The surface our binder covers is a patch of helix, strand and loop on an antibiotic biosynthesis monooxygenase from Luteibacter. It mixes greasy side chains with exposed acidic ones, and the binder is a nanobody of 117 residues. Nothing here is measured: every structure and every effect on binding is a prediction.

Here is the target: MARTFVVGVRLLAGSREEDVVERIRDALNIAREKGLMTRKDIYISRTEAGHILVIAELSSVRSIEAMDEDPDLQEAISRISGVAEAFPLHTLIEFSAARVTFEAIGP

And here is the starting nanobody: EVQLVESGGGLVQPGGSLRLSCAASGGIRSYYYIGWFRQAPGKEREFVAAISWSNGRTAYADSVKGRFTISADNSKNTAYLQMNSLKPEDTAVYYCAKILWGYPFDWGQGTLVTVSS

In silico complex, binder last:
């Protein structure tokens, strides 16, 4: 069963947003090539605090486990971890408001 | 064999304390959180606490804030959950899990905590 995942990503000090986004897209594209993501669009946005929000569709609940076991994805995720860090979504200040918006990061 | 092994559960009186351990048999990637979850009889598994393996950032469920403390010893590949001021409603099987991008996986077998007179 396909599953939407939503993740918050914080830039590490000295990192550029463009570089972080590129590494995230590279990892998700590898996952899609391996059948771990569906063909639906990947949505990447900027939060009010300057963090990155990623919304995408996994092929199944087991896709994360499969990513953890795949050497190409281990390397791709490691490249993200050198410039960014995932963080708990509920700590986003935007989610304490009744209505929230995020700035799309796109071409 | 299970990658994560919980220990430290037991029977404790209300107001008491317990310390749970979550020992990993292999290395934990720096970009994971390690989290504790619990499941009471007849209820869904719920989040308790998590810690970043890289920088020690923590998160807690509202129901345990101020009473529970999560910590990590990276040199021992072990996360700990210090549970103070325990209440009967804390009775549950406690599980630890790896967390990648907010998604928990590779659950341990669980350790039972019973808070009763």
């Amino acid at each position: 069963m396909a599953r939407t995942f939503v993740v918050g990503v914080r830039l590490l000090a000295g990192s550029r947003e463009e570089d972080v986004v590129e590494r995230i897209r590279d990892a998700l594209n590898i996952a899609r090539e391996k059948g771990l993501m569906t063909r639906k669009d990947i949505y990447i946005s900027r939060t009010e605090a300057g963090h990155i929000l990623v919304i995408a569709e996994l092929s199944s609940v087991r896709s994360i486990e499969a990513m953890d076991e795949d050497p190409d994805l281990q390397e791709a995720i490691s490249r993200i971890s050198g410039v960014a860090e995932a963080f708990p979504l509920h700590t986003l200040i935007e989610f304490s408001a009744a209505r929230v918006t995020f700035e799309a990061i796109g071409p | 064999e299970v990658q994560l092994v919980e220990s430290g559960g037991g029977l404790v009186q209300p107001g008491g304390s317990l310390r749970l351990s979550c020992a990993a048999s292999g290395g934990i990637r720096s970009y994971y959180y390690i989290g504790w979850f619990r499941q009471a009889p007849g209820k869904e598994r719920e989040f308790v606490a998590a810690i970043s393996w890289s920088n020690g950032r923590t998160a807690y469920a509202d129901s345990v804030k101020g009473r529970f403390t999560i910590s990590a010893d990276n040199s021992k590949n072990t996360a700990y959950l210090q549970m103070n001021s325990l209440k009967p409603e804390d009775t549950a099987v406690y599980y630890c899990a790896k967390i990648l991008w907010g998604y928990p996986f590779d659950w341990g077998q669980g350790t039972l905590v019973t808070v009763s007179s």

We number each chain sequentially, without an antibody numbering scheme. The target's helices present Ile64, Asp68, Gln74 and Ile77, a strand presents Phe5 and Val7, and a loop runs from Glu85 to Pro88. The binder's CDR1 lies mainly along the helices, CDR2 faces Glu85, and CDR3 reaches both helix and strand. Each design makes one or more swaps in the incumbent, the best design so far, and is compared with it.

## Design 1: Tyr31, Leu100 and Phe105

We begin by swapping the binder's Tyr31 to Leu, Leu100 to Pro and Phe105 to Leu. Tyr31 lies against the target's Ile77, Ser78 and Ser81, while the other two touch Ile64, and Phe105 also meets Glu65 and Asp68. In simulations of the complex, this variant is predicted to bind less favorably than the incumbent. It has no reliable pose. Proline may distort CDR3, but we cannot single out one swap.

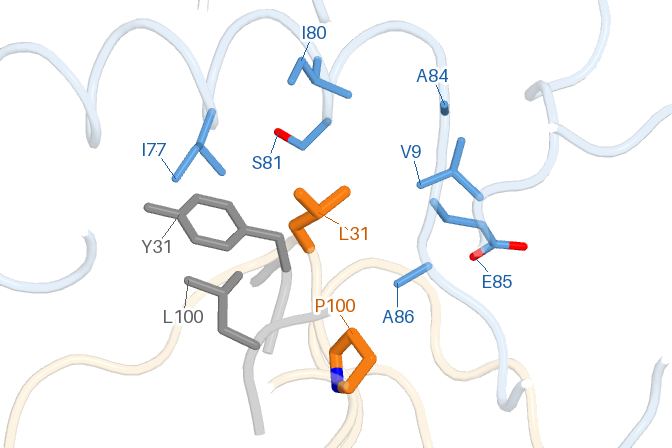
Tyr31 to Leu and Leu100 to Pro near the target's Ile77, Ser81 and Glu85, with old side chains gray, new ones orange and target residues blue. Dashes in these pictures mark polar contacts in a single prediction; the text follows the consensus of the predictions, so the two can differ.

## Design 2: Tyr33

Now we swap Tyr33 to Gly in CDR1, where the ring only grazes the target's loop from Glu85 to Pro88. By the model's reckoning, the variant is a weaker binder than the incumbent. Its placement is uncertain, and such a light contact hardly explains the loss. Glycine may loosen CDR1.

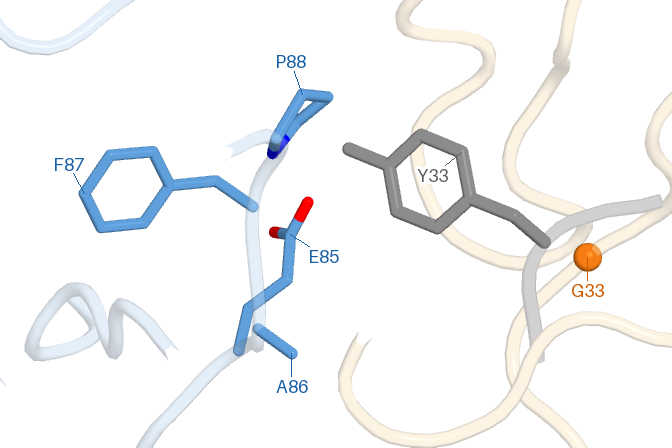
Tyr33 to Gly, laid onto the earlier pose, beside the target's Glu85 to Pro88.

## Design 3: Arg29

Here we swap Arg29 to Thr. This CDR1 arginine forms a salt bridge with the target's Asp68 and leans on Gln74. For binding, the swap is predicted to be detrimental. No clear pose emerges, perhaps because threonine has neither the reach nor the charge to suit this acidic helix.

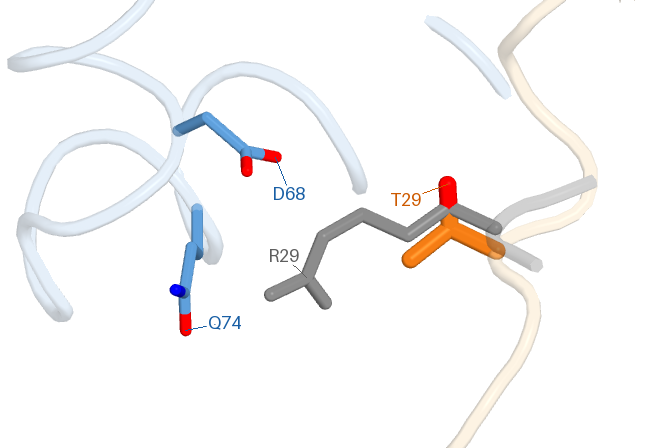
Arg29 to Thr, laid onto the earlier pose, with the target's Asp68 and Gln74.

## Design 4: Leu100 and Tyr103

In CDR3 we swap Leu100 to Phe and Tyr103 to Phe. Both old residues touch the target's Ile64, and Tyr103 hydrogen-bonds to the backbone of Val61. This variant is expected to bind less tightly than the incumbent. The model cannot place it with confidence. The missing hydroxyl could be responsible, or the added bulk at 100.

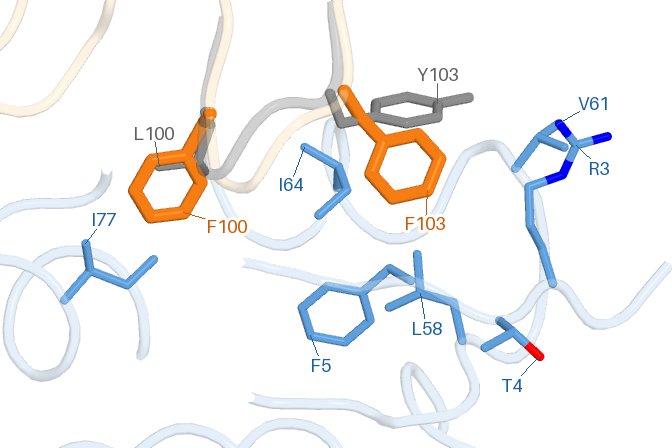
Leu100 to Phe and Tyr103 to Phe, laid onto the earlier pose, near the target's Phe5, Val61 and Ile64.

## Design 5: Arg29, Tyr32 and Ser52

This time we swap Arg29 to Gln, Tyr32 to Lys and Ser52 to Val. Arg29 and Tyr32 both bond to the target's Asp68, and Ser52, in CDR2, brushes Glu85. The computed effect is to reduce affinity. The pose is unresolved. Lysine might look a natural partner for Asp68, but replacing both of that acid's partners at once may disrupt a specific geometry.

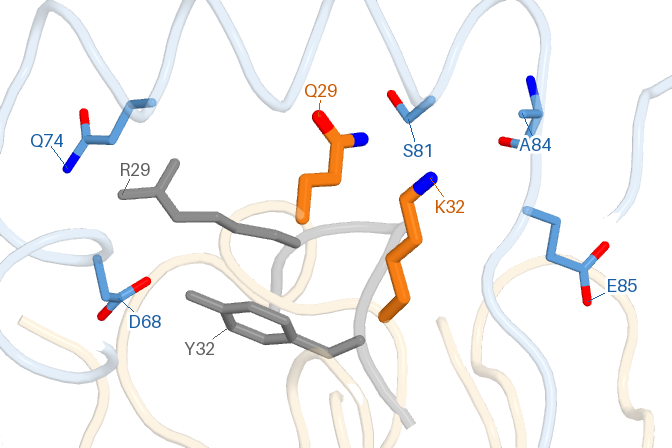
Arg29 to Gln and Tyr32 to Lys, laid onto the earlier pose, near the target's Asp68 and Gln74.

## Design 6: Trp101

We swap Trp101 to Ile, at the CDR3 position that meets the target's hydrophobic Phe5, Val7 and Ile80. Taken alone, this swap may well loosen binding, the model predicts. We get no trustworthy pose. Isoleucine is greasy too, so this patch probably wants a flat ring as well as hydrophobicity.

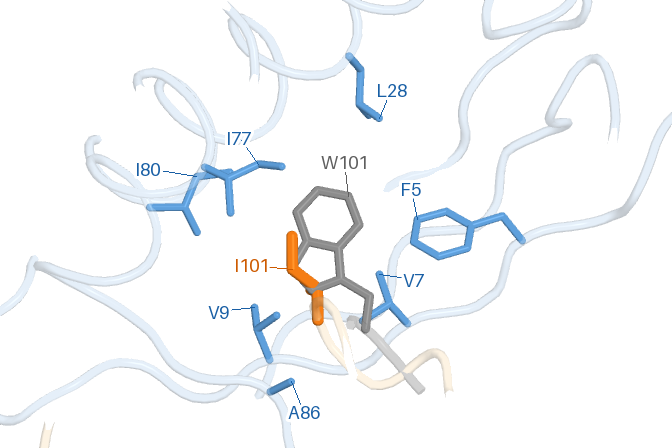
Trp101 to Ile among the target's Phe5, Val7, Ile77 and Ile80.

## Design 7: Tyr33 and Trp101

Next we pair Tyr33 to Leu with Trp101 to Phe. The tyrosine skims the target's Glu85 loop, and the tryptophan rests on Phe5, Val7 and Ile80. In simulation, this variant is predicted to bind less favorably than the incumbent. Both side chains shrink, but with no settled pose we cannot tell which matters.

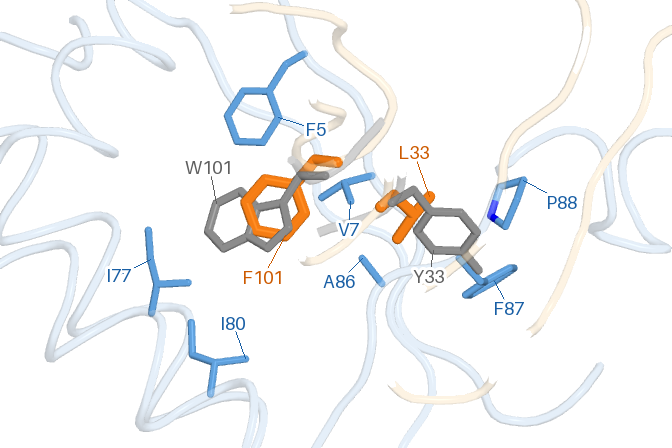
Tyr33 to Leu and Trp101 to Phe, laid onto the earlier pose, near the target's Phe5, Val7 and Phe87.

## Design 8: Ala59

In CDR2 we swap Ala59 to Gly, removing a methyl group that just reaches the target's Pro88. By the model's reckoning, this is about as good a binder as the incumbent. Gly59 makes no lasting contact, while the binder's Trp101 picks up the target's Ala86. The methyl seems to contribute little here, and we keep the incumbent.

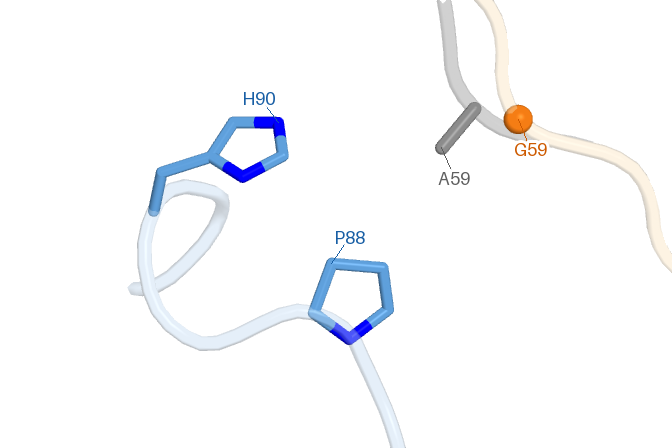
Ala59 to Gly beside the target's Pro88 and His90.

## Design 9: Arg29

We swap Arg29 to Ile, at the position that reaches the target's Asp68 and Gln74. The predicted effect on binding is detrimental. The model finds no convincing placement. Isoleucine, like threonine, is uncharged and branches close to the backbone, which suggests that this polar spot prefers something long, flexible and basic.

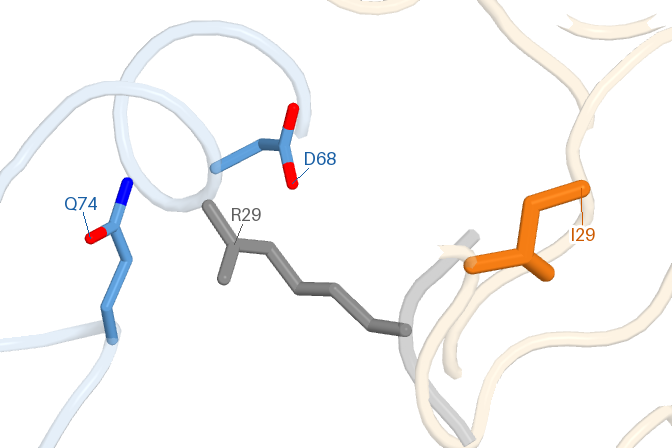
Arg29 to Ile, laid onto the earlier pose, with the target's Asp68 and Gln74.

## Design 10: Trp101 and Phe105

Now we combine Trp101 to Phe with Phe105 to Leu. Trp101 covers the target's Phe5, Val7 and Ile80, and Phe105 lies across Ile64, Glu65 and Asp68. This variant is expected to bind more tightly than the incumbent, and it takes over with both swaps.

Phe101 keeps Phe5 and Val7 and trades Ile80 for Ile77, while Leu105 rests on Ile64. The binder's Lys98 takes over the salt bridge to Asp68 from Arg29, which now hydrogen-bonds to Gln74. Leu100 lets go of Ile64, and Tyr103 loses its bond to Val61. The smaller hydrophobic side chains probably let CDR3 settle differently. Each swap has already appeared in a losing design, so context seems to matter, and neither earns the credit alone.

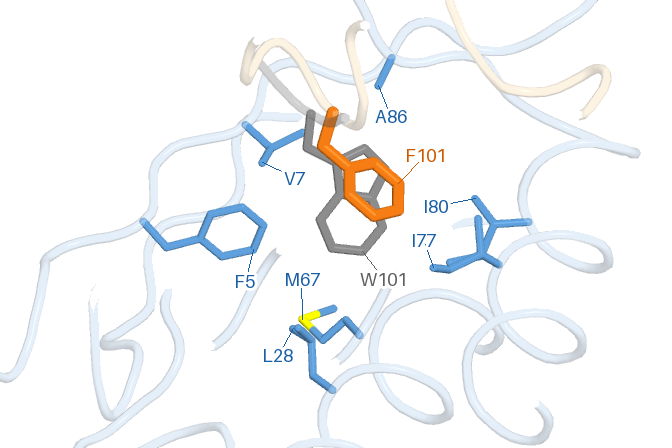
Trp101 to Phe among the target's Phe5, Val7, Ile77 and Ile80.

## Design 11: Tyr31, Arg57 and Lys98

We swap Tyr31 to Trp, Arg57 to Ser and Lys98 to Leu. Tyr31 lies along the target's Ile77, Ser78 and Ser81. Arg57 pairs with Glu85 but sits near the like-charged Arg10, and Lys98 pairs with Asp68. The computed effect is to lower affinity. The pose is uncertain. Giving up both salt bridges is a plausible cause, though the larger ring could also contribute.

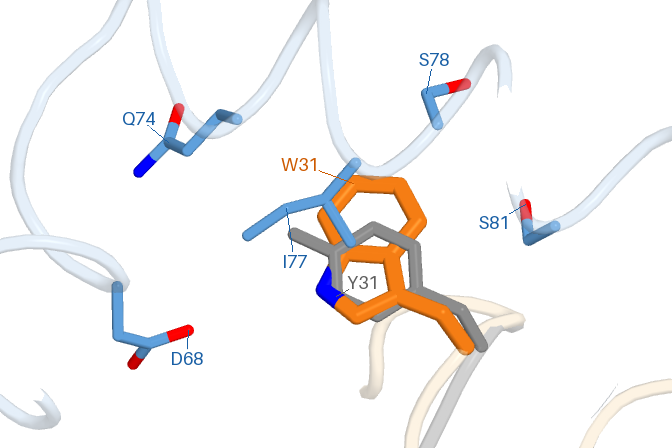
Tyr31 to Trp near the target's Gln74, Ile77, Ser78 and Ser81.

## Design 12: Leu100 and Tyr103

Here we swap Leu100 to Tyr and Tyr103 to Thr. In the incumbent, Leu100 touches the target's Asp68, while Tyr103 lies on Phe5 and Ile64 and hydrogen-bonds to the backbone of Val6. Together, the swaps are predicted to leave binding far weaker. No dependable pose is found. Threonine is probably too short to reach the strand, and tyrosine may crowd position 100.

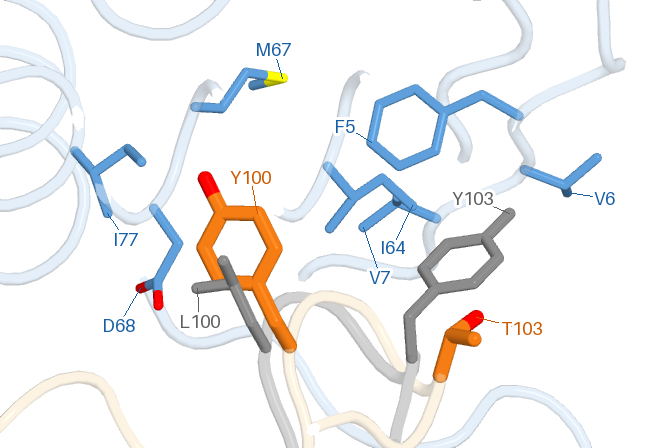
Leu100 to Tyr and Tyr103 to Thr, laid onto the earlier pose, near the target's Phe5, Val6, Ile64 and Asp68.

## Design 13: Tyr32

We swap Tyr32 to His in CDR1, where the tyrosine both presses against the target's Asp68 and hydrogen-bonds to it. In simulations of the complex, the variant is predicted to bind more favorably, and it becomes the incumbent. His32 keeps the hydrogen bond with less packing, so the contacts alone don't explain the gain. A compact polar ring may fit more comfortably beside the acid.

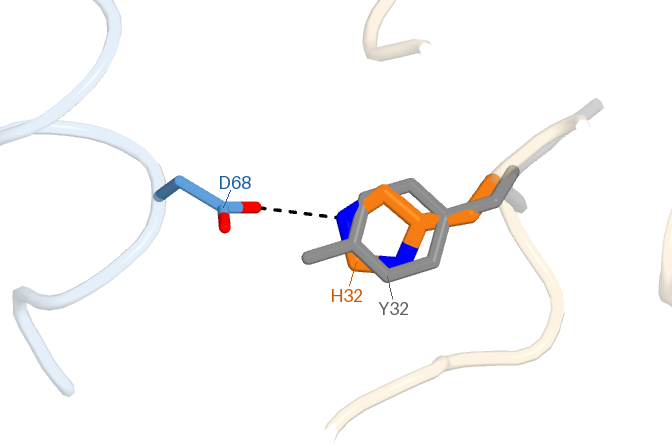
Tyr32 to His beside the target's Asp68.

## Design 14: Leu100 and Leu105

Now we swap Leu100 to Pro and Leu105 to Pro. Both leucines currently touch the target's Ile64 and Asp68, and Leu105 also meets Glu65. By the model's reckoning, this is a far weaker binder than the incumbent. It cannot be placed reliably. Proline restricts the backbone and has no amide hydrogen, so the pair probably bends CDR3 out of shape.

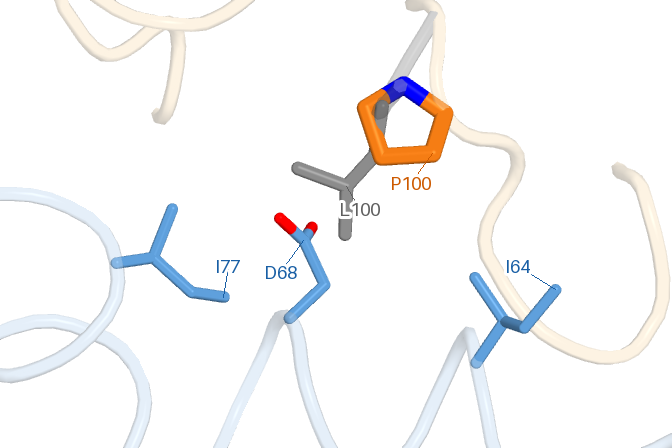
Leu100 to Pro, laid onto the earlier pose, near the target's Ile64, Asp68 and Ile77.

## Design 15: Tyr33

We swap Tyr33 to Thr, where the tyrosine now hydrogen-bonds to the backbone of the target's Ala86. For binding, the swap is computed to be detrimental. Thr33 holds no consistent contact, although the binder's Tyr103 gains one with the target's Val61. In this setting, the shorter side chain apparently gives up the bond without finding a replacement.

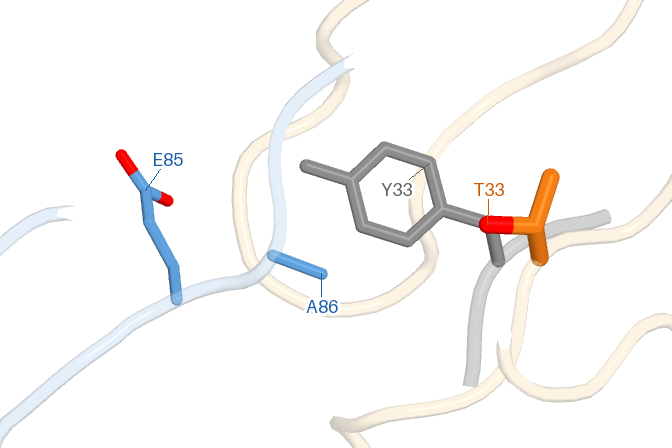
Tyr33 to Thr beside the target's Glu85 and Ala86.

## Design 16: Arg29, Tyr33 and Arg57

Here we swap Arg29 to Lys, Tyr33 to Thr and Arg57 to Asn. Arg29 hydrogen-bonds to the target's Gln74 and Tyr33 to the Ala86 backbone, while Arg57 pairs with Glu85 close to Arg10. This variant is expected to bind far more tightly than the incumbent, and we carry all three swaps forward.

Lys29 rests against Gln74, Thr33 now meets Phe87, and Asn57 hydrogen-bonds to Glu85. The binder's Tyr31 gains a hydrogen bond to Asp68, and its Asp106 no longer sits close to that acid. Neutral asparagine plausibly keeps hold of Glu85 while escaping repulsion from Arg10. Since Thr33 alone lost ground on the same incumbent, the gain needs at least one of its companions, though we cannot say which.

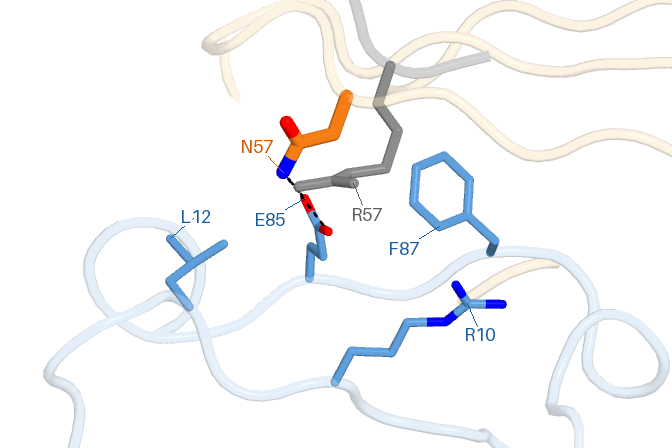
Arg57 to Asn near the target's Arg10, Glu85 and Phe87.

## Design 17: Tyr31, Leu100 and Gly102

We swap Tyr31 to Arg, Leu100 to Phe and Gly102 to Arg. Tyr31 bonds to the target's Asp68 and lies along Gln74, Ile77 and Ser78. Leu100 touches Ile64, Asp68 and Ile77, and Gly102 grazes Ala86, Phe87 and Pro88. The computed effect is a large drop in affinity. The pose is undetermined. Added bulk in CDR3 or the loss of the tyrosine ring could each be responsible.

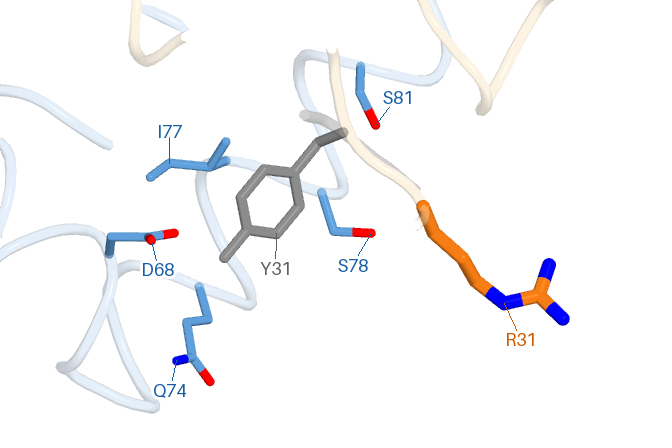
Tyr31 to Arg, laid onto the earlier pose, near the target's Asp68, Gln74 and Ile77.

## Design 18: Lys29 and Gly102

We pair Lys29 to Tyr with Gly102 to Arg. The lysine leans on the target's Gln74, and the glycine lightly touches Ala86, Phe87 and Pro88. Together, the swaps are predicted to make binding much weaker than the incumbent's. There is no credible pose. Both designs with Arg102 fall steeply, hinting at little room there, but neither isolates that swap.

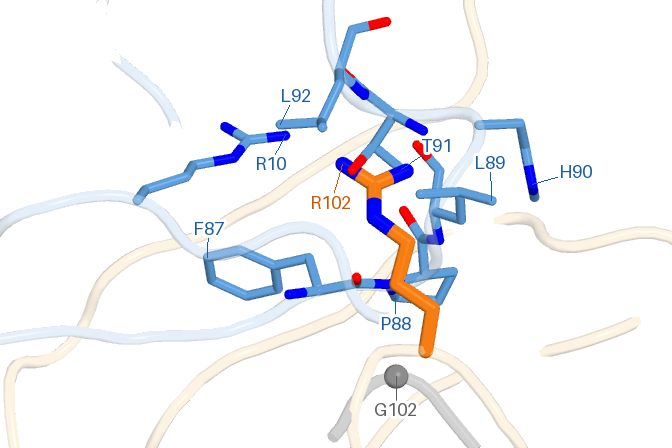
Gly102 to Arg, laid onto the earlier pose, near the target's Arg10, Phe87 and Pro88.

## What this target wants

The best design overall is design 16, which has a confidently modelled interface and is predicted to bind far better than the start. It carries Arg29 to Lys, Tyr32 to His, Tyr33 to Thr, Arg57 to Asn, Trp101 to Phe and Phe105 to Leu.

Its sequence is: EVQLVESGGGLVQPGGSLRLSCAASGGIKSYHTIGWFRQAPGKEREFVAAISWSNGNTAYADSVKGRFTISADNSKNTAYLQMNSLKPEDTAVYYCAKILFGYPLDWGQGTLVTVSS

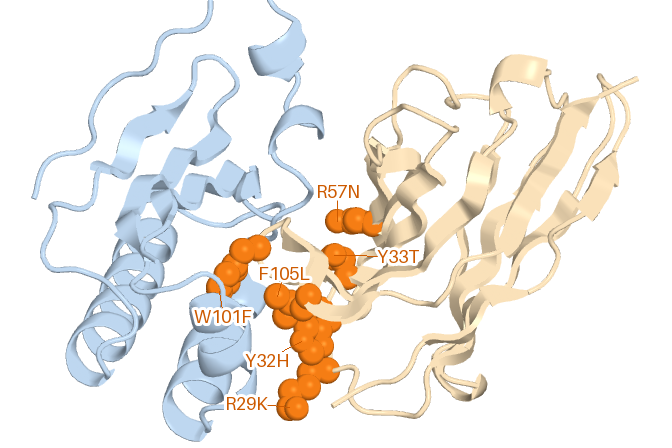
The whole final complex, with the target pale blue, the binder pale orange and the side chains that differ from the start as orange spheres.

The predictions favor a hydrophobic CDR3 of moderate bulk. The binder's Phe101 offers a ring to the target's Phe5, Val7 and Ile77, Leu100 and Leu105 cover Ile64, and Tyr103 adds both a ring and a hydrogen bond to the strand's backbone.

Around that core, they favor polar partners for the target's acids. The binder's Tyr31, His32 and Lys98 converge on Asp68, with a long, basic side chain at 29 beside Gln74. Its neutral Asn55 and Asn57 hold Glu85 without bringing positive charge near Arg10. Small residues at 33, 50 and 59 meet the target's Phe87, and the framework's Phe47 rests on Pro88, His90 and Thr91.

The predictions disfavor threonine or isoleucine at binder position 29, isoleucine at 101, and shrinking Tyr33 on its own. On the less direct evidence of combined swaps, they also argue against proline in CDR3, aromatic rings at 100, arginine at 102, and replacing Tyr31 or Tyr103.